Side-chain substitutions in a nanobody against a carboxymuconolactone decarboxylase-like protein

This site on a carboxymuconolactone decarboxylase-like domain-containing protein mixes aromatic faces, amides and charges of both signs, mostly on helices. A binder has to cover the nonpolar surface while giving partners to the polar groups it takes out of water. All structures and effects on binding described here are computed, and none has been tested by experiment.

Target: MTPDVPDRAALAQLAPRLARLAEETLFGDIWQRPTLSARERSLITLAILASLGWVQQLPWHIAFARQNGLSRDELEELFTHLAFYAGLPAAVTAVGYLPPREEVTPCR

Starting nanobody: QVQLVESGGGLVQPRGSLRLSCAASGFTVSEYNMSWYRQAPGKEREMVSTIMAGKGYTNYSDSVKGRFTISRDNAKNTVYLHMNSLKPEDTAVYYCNALMENKEPWGQGTQVTVSS

Structure prediction before any mutation:
Amino acid sequence: MTPDVPDRAALAQLAPRLARLAEETLFGDIWQRPTLSARERSLITLAILASLGWVQQLPWHIAFARQNGLSRDELEELFTHLAFYAGLPAAVTAVGYLPPREEVTPCR
Amino acid sequence: QVQLVESGGGLVQPRGSLRLSCAASGFTVSEYNMSWYRQAPGKEREMVSTIMAGKGYTNYSDSVKGRFTISRDNAKNTVYLHMNSLKPEDTAVYYCNALMENKEPWGQGTQVTVSS
Repeated sequence: MTPDVPDRAALAQLAPRLARLAEETLFGDIWQRPTLSARERSLITLAILASLGWVQQLPWHIAFARQNGLSRDELEELFTHLAFYAGLPAAVTAVGYLPPREEVTPCR
Repeated sequence: QVQLVESGGGLVQPRGSLRLSCAASGFTVSEYNMSWYRQAPGKEREMVSTIMAGKGYTNYSDSVKGRFTISRDNAKNTVYLHMNSLKPEDTAVYYCNALMENKEPWGQGTQVTVSS
């Protein structure tokens, strides 16, 4: 049985120091540094999670990448690119976490 | 029950201003990343702005940076999008969403139309 990834409040109860490090250092410092944009950091993070098989963290980070300006098409391209450096199985697994492709009605 | 309700959309002239509201119930807005997205006809839904959980770090798409401001009122459990210097290309349905670990609730959307 695989437990759900703890949300912010649950992590603070389970491991307060780890929660503080995630909030203050990771998201509050590293992710805020301007040398790489949040968009670029999401691409790096997703590539690492997918390549190492941390699949439980993929859904949240896919959604966060969208909050950082990445489109579904760009995420699909990222995982397609990944196949040639980390392997097709890692790429196919990661693509399985993308939302379905939406039909786009032509503009009138 | 988790619910998001957008309001404040309407018809506005170019270079006009508008404030969108996203009222949340069933959760505390400061505990999750809250975002505005928009979808124009024939286009994919795209991120507009995000305010992160906790301290409220903000992010904006390049197309709205400098013109739009996201903010959060914790007492009213509401997130706002202040839109200034509106352009016809900002015409879209605007959606509010919350990023939770196991679900990503969305509002119904509010229409913003910028006409010449």

Numbering is sequential along each chain and follows no antibody scheme. Substitutions are always in the binder. At the start, binder N33, S35 and Y37 hydrogen-bond to target Q67, binder M52 and L99 touch target F64, and binder Y57 lies against target G28 and Q32.

Round 1. After T50Y, the predicted affinity is higher. In CDR2, the threonine touches only target Q67, whereas tyrosine also reaches F64 and hydrogen-bonds to N68, which probably contributes to the gain. The binder shifts as well: its K55 and Y57 engage target E23, while its S35 and M47 lose their hold on Q67. This design becomes the running best.

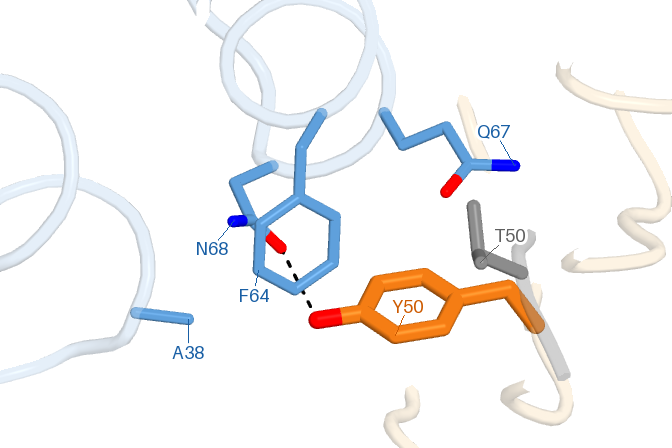
T50Y with target F64, Q67 and N68, showing the old side chain in gray, the new one in orange and target residues in blue. Dashes in these pictures mark polar contacts in a single prediction; the discussion ignores those that don't recur across predictions.

Round 2. Where Y57E is made, the predicted affinity slips. The CDR2 tyrosine covers target E23, F27 and G28, while glutamate touches G28 and Q32. An acid seems a poor replacement for a ring beside this partly nonpolar, partly acidic surface. Y57 stays.

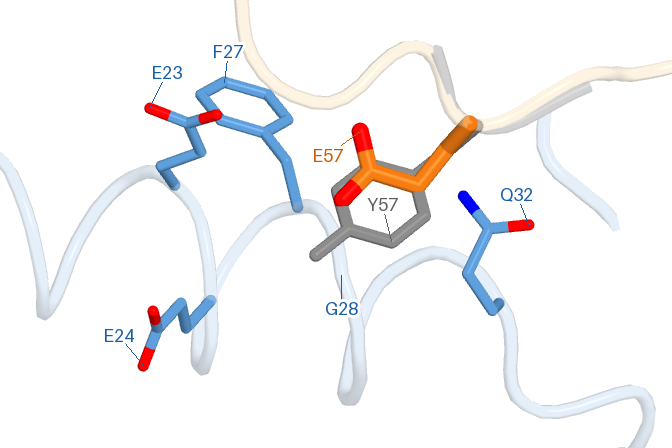
Y57E with target E23, F27, G28 and Q32.

Round 3. In a word, the prediction for E101F is worse. The CDR3 glutamate rests against target P59 and W60, and phenylalanine keeps only W60. A rigid ring may fit less readily here than a flexible polar chain, so the running best keeps E101.

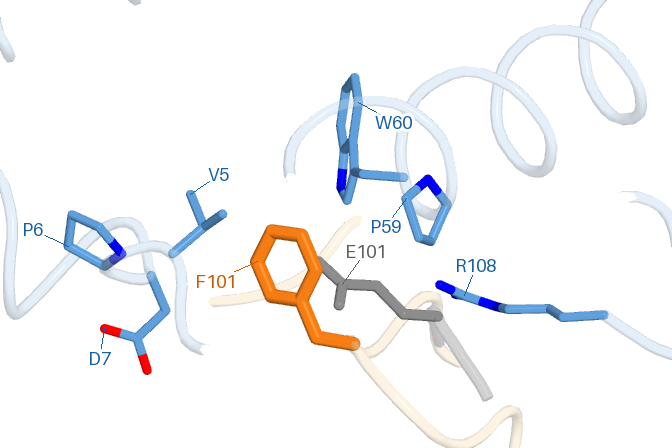
E101F with target D7, P59 and W60.

Round 4. The calculations indicate that S30R+S35F+A53Q+G54I strongly disfavors complex formation. The original small residues in CDR1 and CDR2 only graze the target, at R8, E23 or Q67. With all four enlarged, the binder cannot be placed reliably. Crowding is plausible, but no single substitution can be blamed, and the set is dropped.

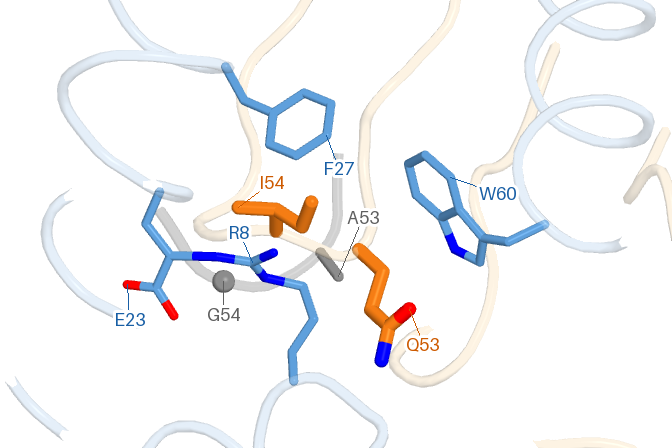
G54I and A53Q with target R8, E23, F27 and W60.

Round 5. After S30Y+A53E+G54Q+K55V, the predicted affinity is lower. Binder E53 forms a salt bridge with target R8, which Q54 also touches, while Y30 finds no lasting partner. V55 gives up the lysine's salt bridge to target E24 and its backbone hydrogen bond to E23. These losses may outweigh the new charge pair, and none of the substitutions is kept.

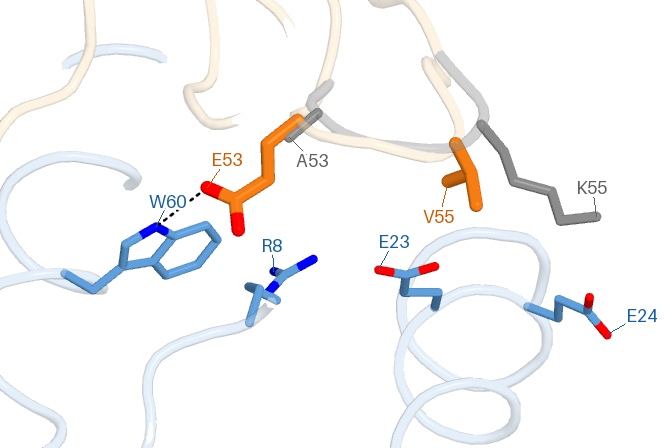
K55V and A53E with target R8, E23 and E24.

Round 6. Where E101W is made, the predicted affinity falls sharply. Tryptophan retains the contact with target P59 but loses W60. Together with round 3, this suggests that large rings fit poorly at this position, even with a target aromatic nearby. E101 again stays.

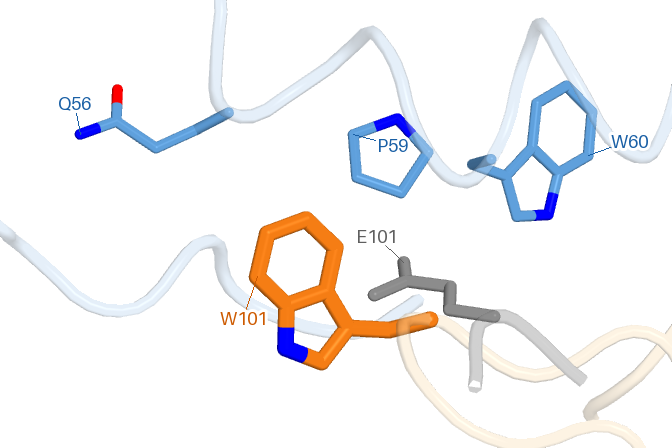
E101W with target Q56, P59 and W60.

Round 7. The modelled verdict on N33T is far worse. The CDR1 asparagine hydrogen-bonds to target Q67, which the shorter threonine hardly reaches. Binder S35 regains a hydrogen bond to Q67, apparently without making up for the lost amide pairing. N33 is retained.

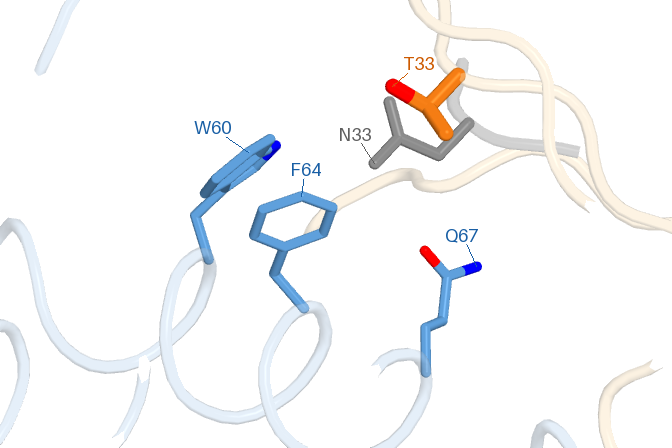
N33T with target W60, F64 and Q67.

Round 8. The calculations indicate that S35D+A53E+Y57I+L99I weighs heavily against binding. Binder D35 gains a hydrogen bond to target Q67, and E53 bonds to R8 and W60. However, I57 keeps only target F27, and I99 in CDR3 loses the leucine's contacts with W60 and F64. Reduced nonpolar coverage may be responsible, although the individual effects cannot be separated. The set is discarded.

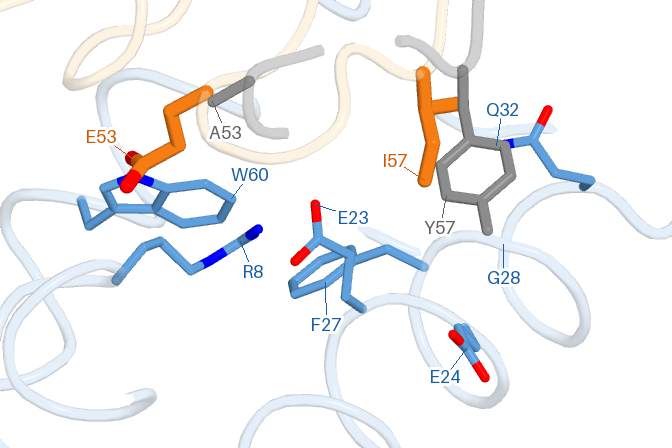
Y57I and A53E with target R8, E23, F27, G28 and W60.

Round 9. After S30R+Y50T+Y57F+E101S, the predicted affinity is higher, and the binder sits differently. Its S101 leaves target P59 and W60 for the loop near the N-terminus, touching V5 and hydrogen-bonding to P6 and D7. Binder Y32 also bonds to D7, S35 bonds to Q67, and F57 lies against G28 and Q32.

In exchange, the restored T50 gives up target F64 and N68, binder K55 loses its bonds to E23 and E24, and R30 sits near the like charge of target R8. The new loop contacts may outweigh these costs, but no substitution can be credited alone. All four enter the running best.

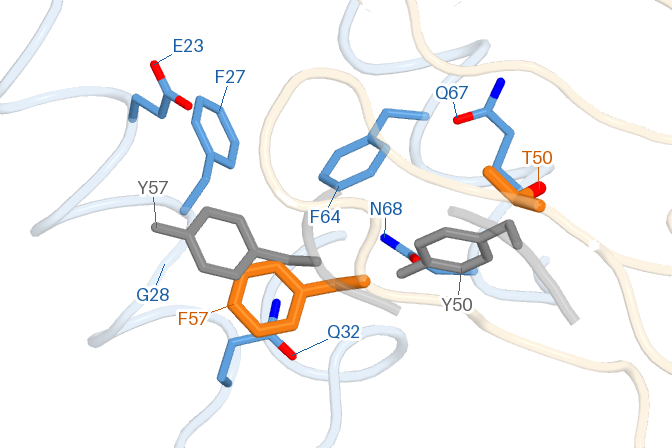
Y57F and Y50T with target F27, G28, Q32, F64, Q67 and N68.

Round 10. Where M52Q is made, the predicted affinity climbs. The CDR2 methionine touches target F27 and F64, whereas glutamine touches only F64 and shows no new hydrogen bond. The contacts do not explain the gain. Q52 is carried forward.

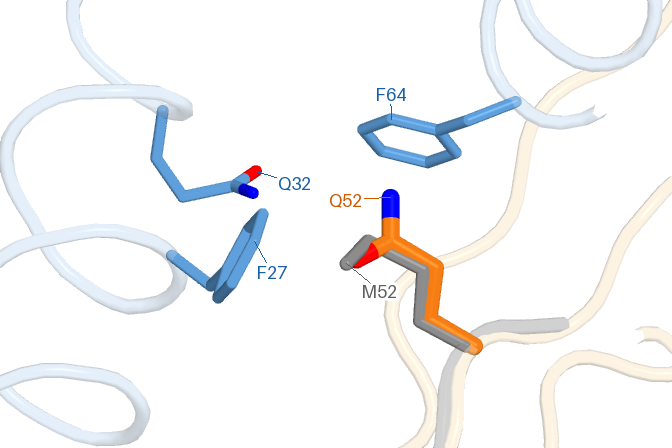
M52Q with target F27, Q32 and F64.

Round 11. Y32K comes out far worse in the predictions. The CDR1 tyrosine both rests against and hydrogen-bonds to target D7, and lysine replaces this with a salt bridge. Binder S101 loses target V5 and P6, although Y37 gains bonds to the backbone of R66 and Q67. The ring probably supports the loop contacts in a way that charge alone cannot. Y32 stays.

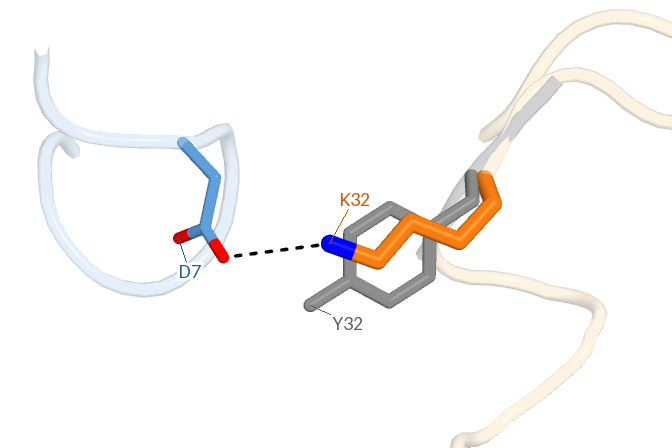
Y32K with target D7.

Round 12. The calculations indicate that N33R strongly disfavors the complex. Arginine still hydrogen-bonds to target Q67 and adds contact with F64, but the binder moves. Its E31 gains contacts at target R8 and A9, while Q52 loses F64, and N59 and S101 lose bonds to the target backbone. A bond to Q67 seems insufficient when the side chain is this long, and N33 remains.

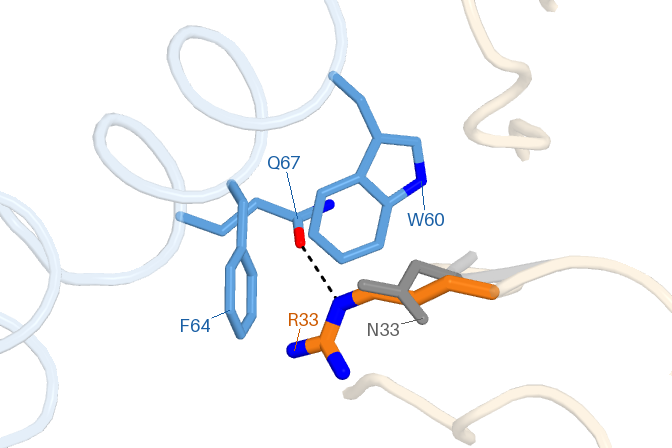
N33R with target W60, F64 and Q67.

Round 13. After N33V, the predicted affinity is much lower, and no dependable binding arrangement emerges. Valine cannot reproduce the asparagine's side-chain hydrogen bond to target Q67, which may leave that amide short of a partner. The running best is unchanged.

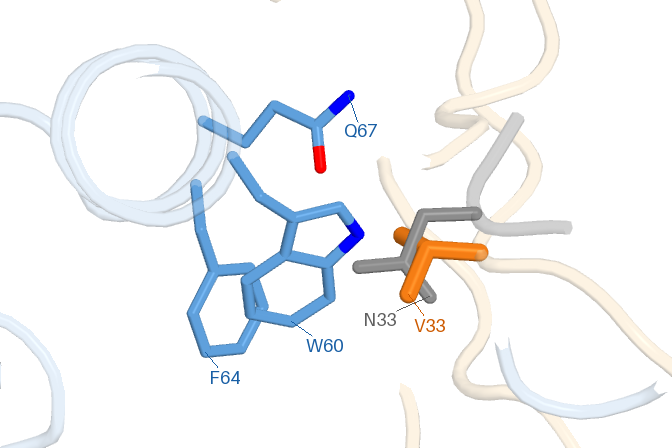
N33V with target W60, F64 and Q67.

Round 14. Where N33I is made, the predicted affinity drops steeply, and the binder's placement is again uncertain. Isoleucine offers more nonpolar surface than valine but still no polar group for target Q67. The replacements tried at this position suggest that both the length and the amide of asparagine matter. N33 is kept.

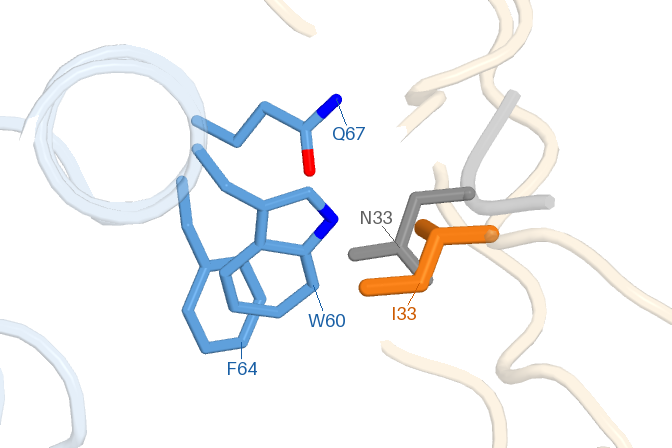
N33I with target W60, F64 and Q67.

Round 15. Put briefly, S35E is predicted to be much worse. The CDR1 serine hydrogen-bonds to target Q67, whereas the glutamate variant yields no trustworthy complex. This position may have little room for added bulk or charge, consistent with the mixed sets containing S35F and S35D. S35 stays.

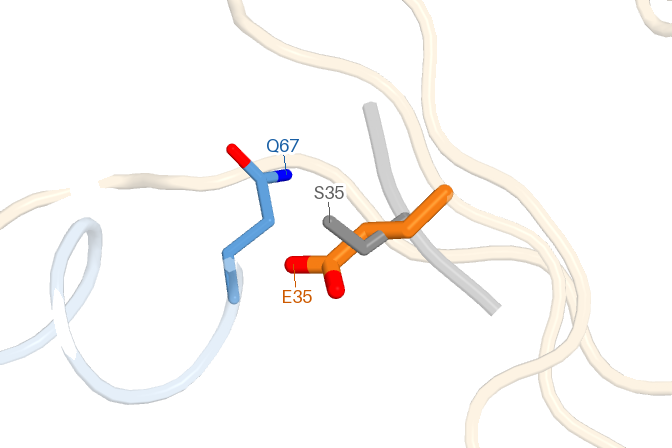
S35E with target Q67.

Round 16. The calculations indicate that K55R is roughly neutral toward complex formation. Since the shift in round 9, the CDR2 lysine only brushes target E23, and arginine likewise brushes E23 and G28. Exchanging positive charges at the margin appears to matter little, and K55 is left in place.

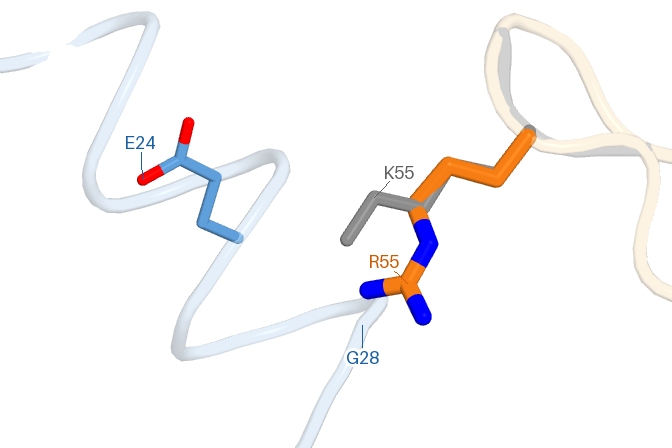
K55R with target E24 and G28.

Round 17. After L99M, the predicted affinity is far lower. Methionine keeps the leucine's contacts with target W60, A63 and F64 and adds Q67, but binder S101 loses contacts with V5, P6 and D7. Leucine's shape may help position CDR3 so that it reaches both helix and loop. L99 is retained.

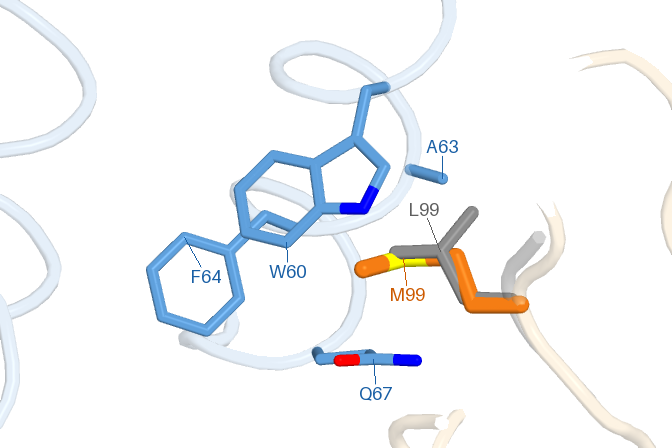
L99M with target W60, A63, F64 and Q67.

Round 18. Where G54S is made, the predicted affinity is essentially preserved. The CDR2 glycine lies at the fringe of target R8 and E23, and serine adds a hydrogen bond to E23. Such a bond may simply replace one with water. The running best keeps G54.

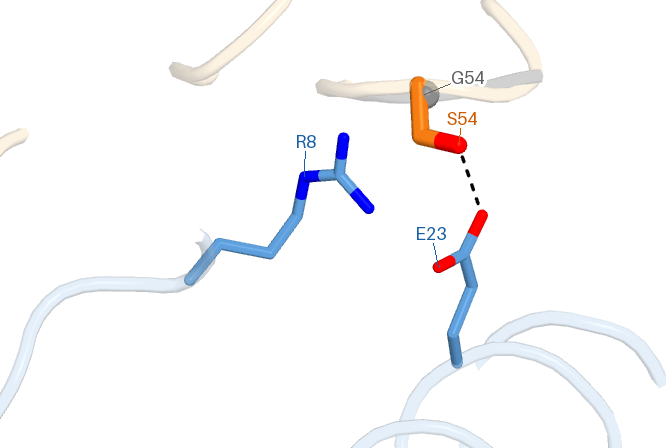
G54S with target R8 and E23.

Round 19. The computed outcome of E31R is, in a word, worse. The CDR1 glutamate forms a salt bridge with target R8, whereas arginine rests against A9. Losing the charge pair probably costs more than is recovered by a new backbone hydrogen bond from binder R45 to target E102. E31 stays.

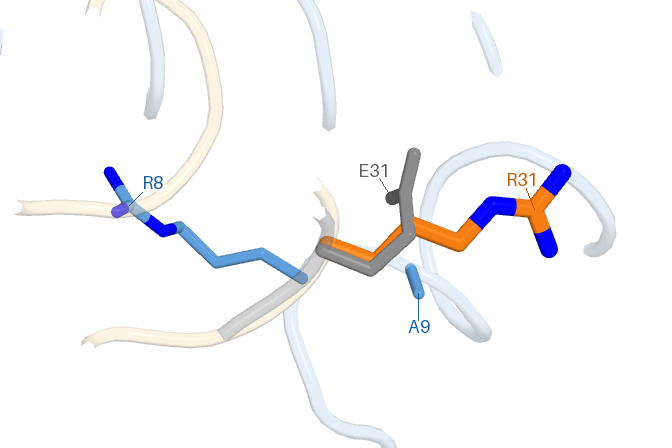
E31R with target R8 and A9.

The best design overall is that of round 10, which differs from the start by S30R+M52Q+Y57F+E101S. It is predicted to bind far better than the starting nanobody, and its interface is modelled with confidence.

Final nanobody: QVQLVESGGGLVQPRGSLRLSCAASGFTVREYNMSWYRQAPGKEREMVSTIQAGKGFTNYSDSVKGRFTISRDNAKNTVYLHMNSLKPEDTAVYYCNALMSNKEPWGQGTQVTVSS

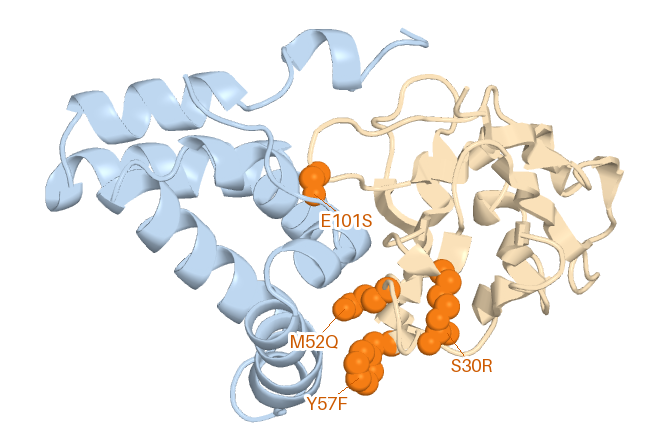
The final complex, with the target in pale blue, the binder in pale orange and side chains that differ from the start as orange spheres.

The predictions favor a binder that spans the helix carrying target Q67 and the loop around target D7. For Q67, they favor compact polar partners, asparagine at binder position 33 and serine at 35. Leucine at 99 covers target W60, A63 and F64, glutamine is preferred to methionine at 52 beside F64, and an aromatic ring at 57 covers G28. At the loop, they favor tyrosine at 32 and, with less direct evidence, serine at 101.

Around this core, binder E31 pairs with target R8. Binder N102 also holds the loop and E104 pairs with target R66, although neither was varied. Positions 54 and 55 tolerate conservative changes without predicted benefit.

The predictions argue against replacing binder N33, placing glutamate at 35 or 57, putting large rings at 101, or reversing the charge at 31. They also disfavor lysine at 32 and methionine at 99, each of which adds a local interaction while contacts with the target's loop are lost.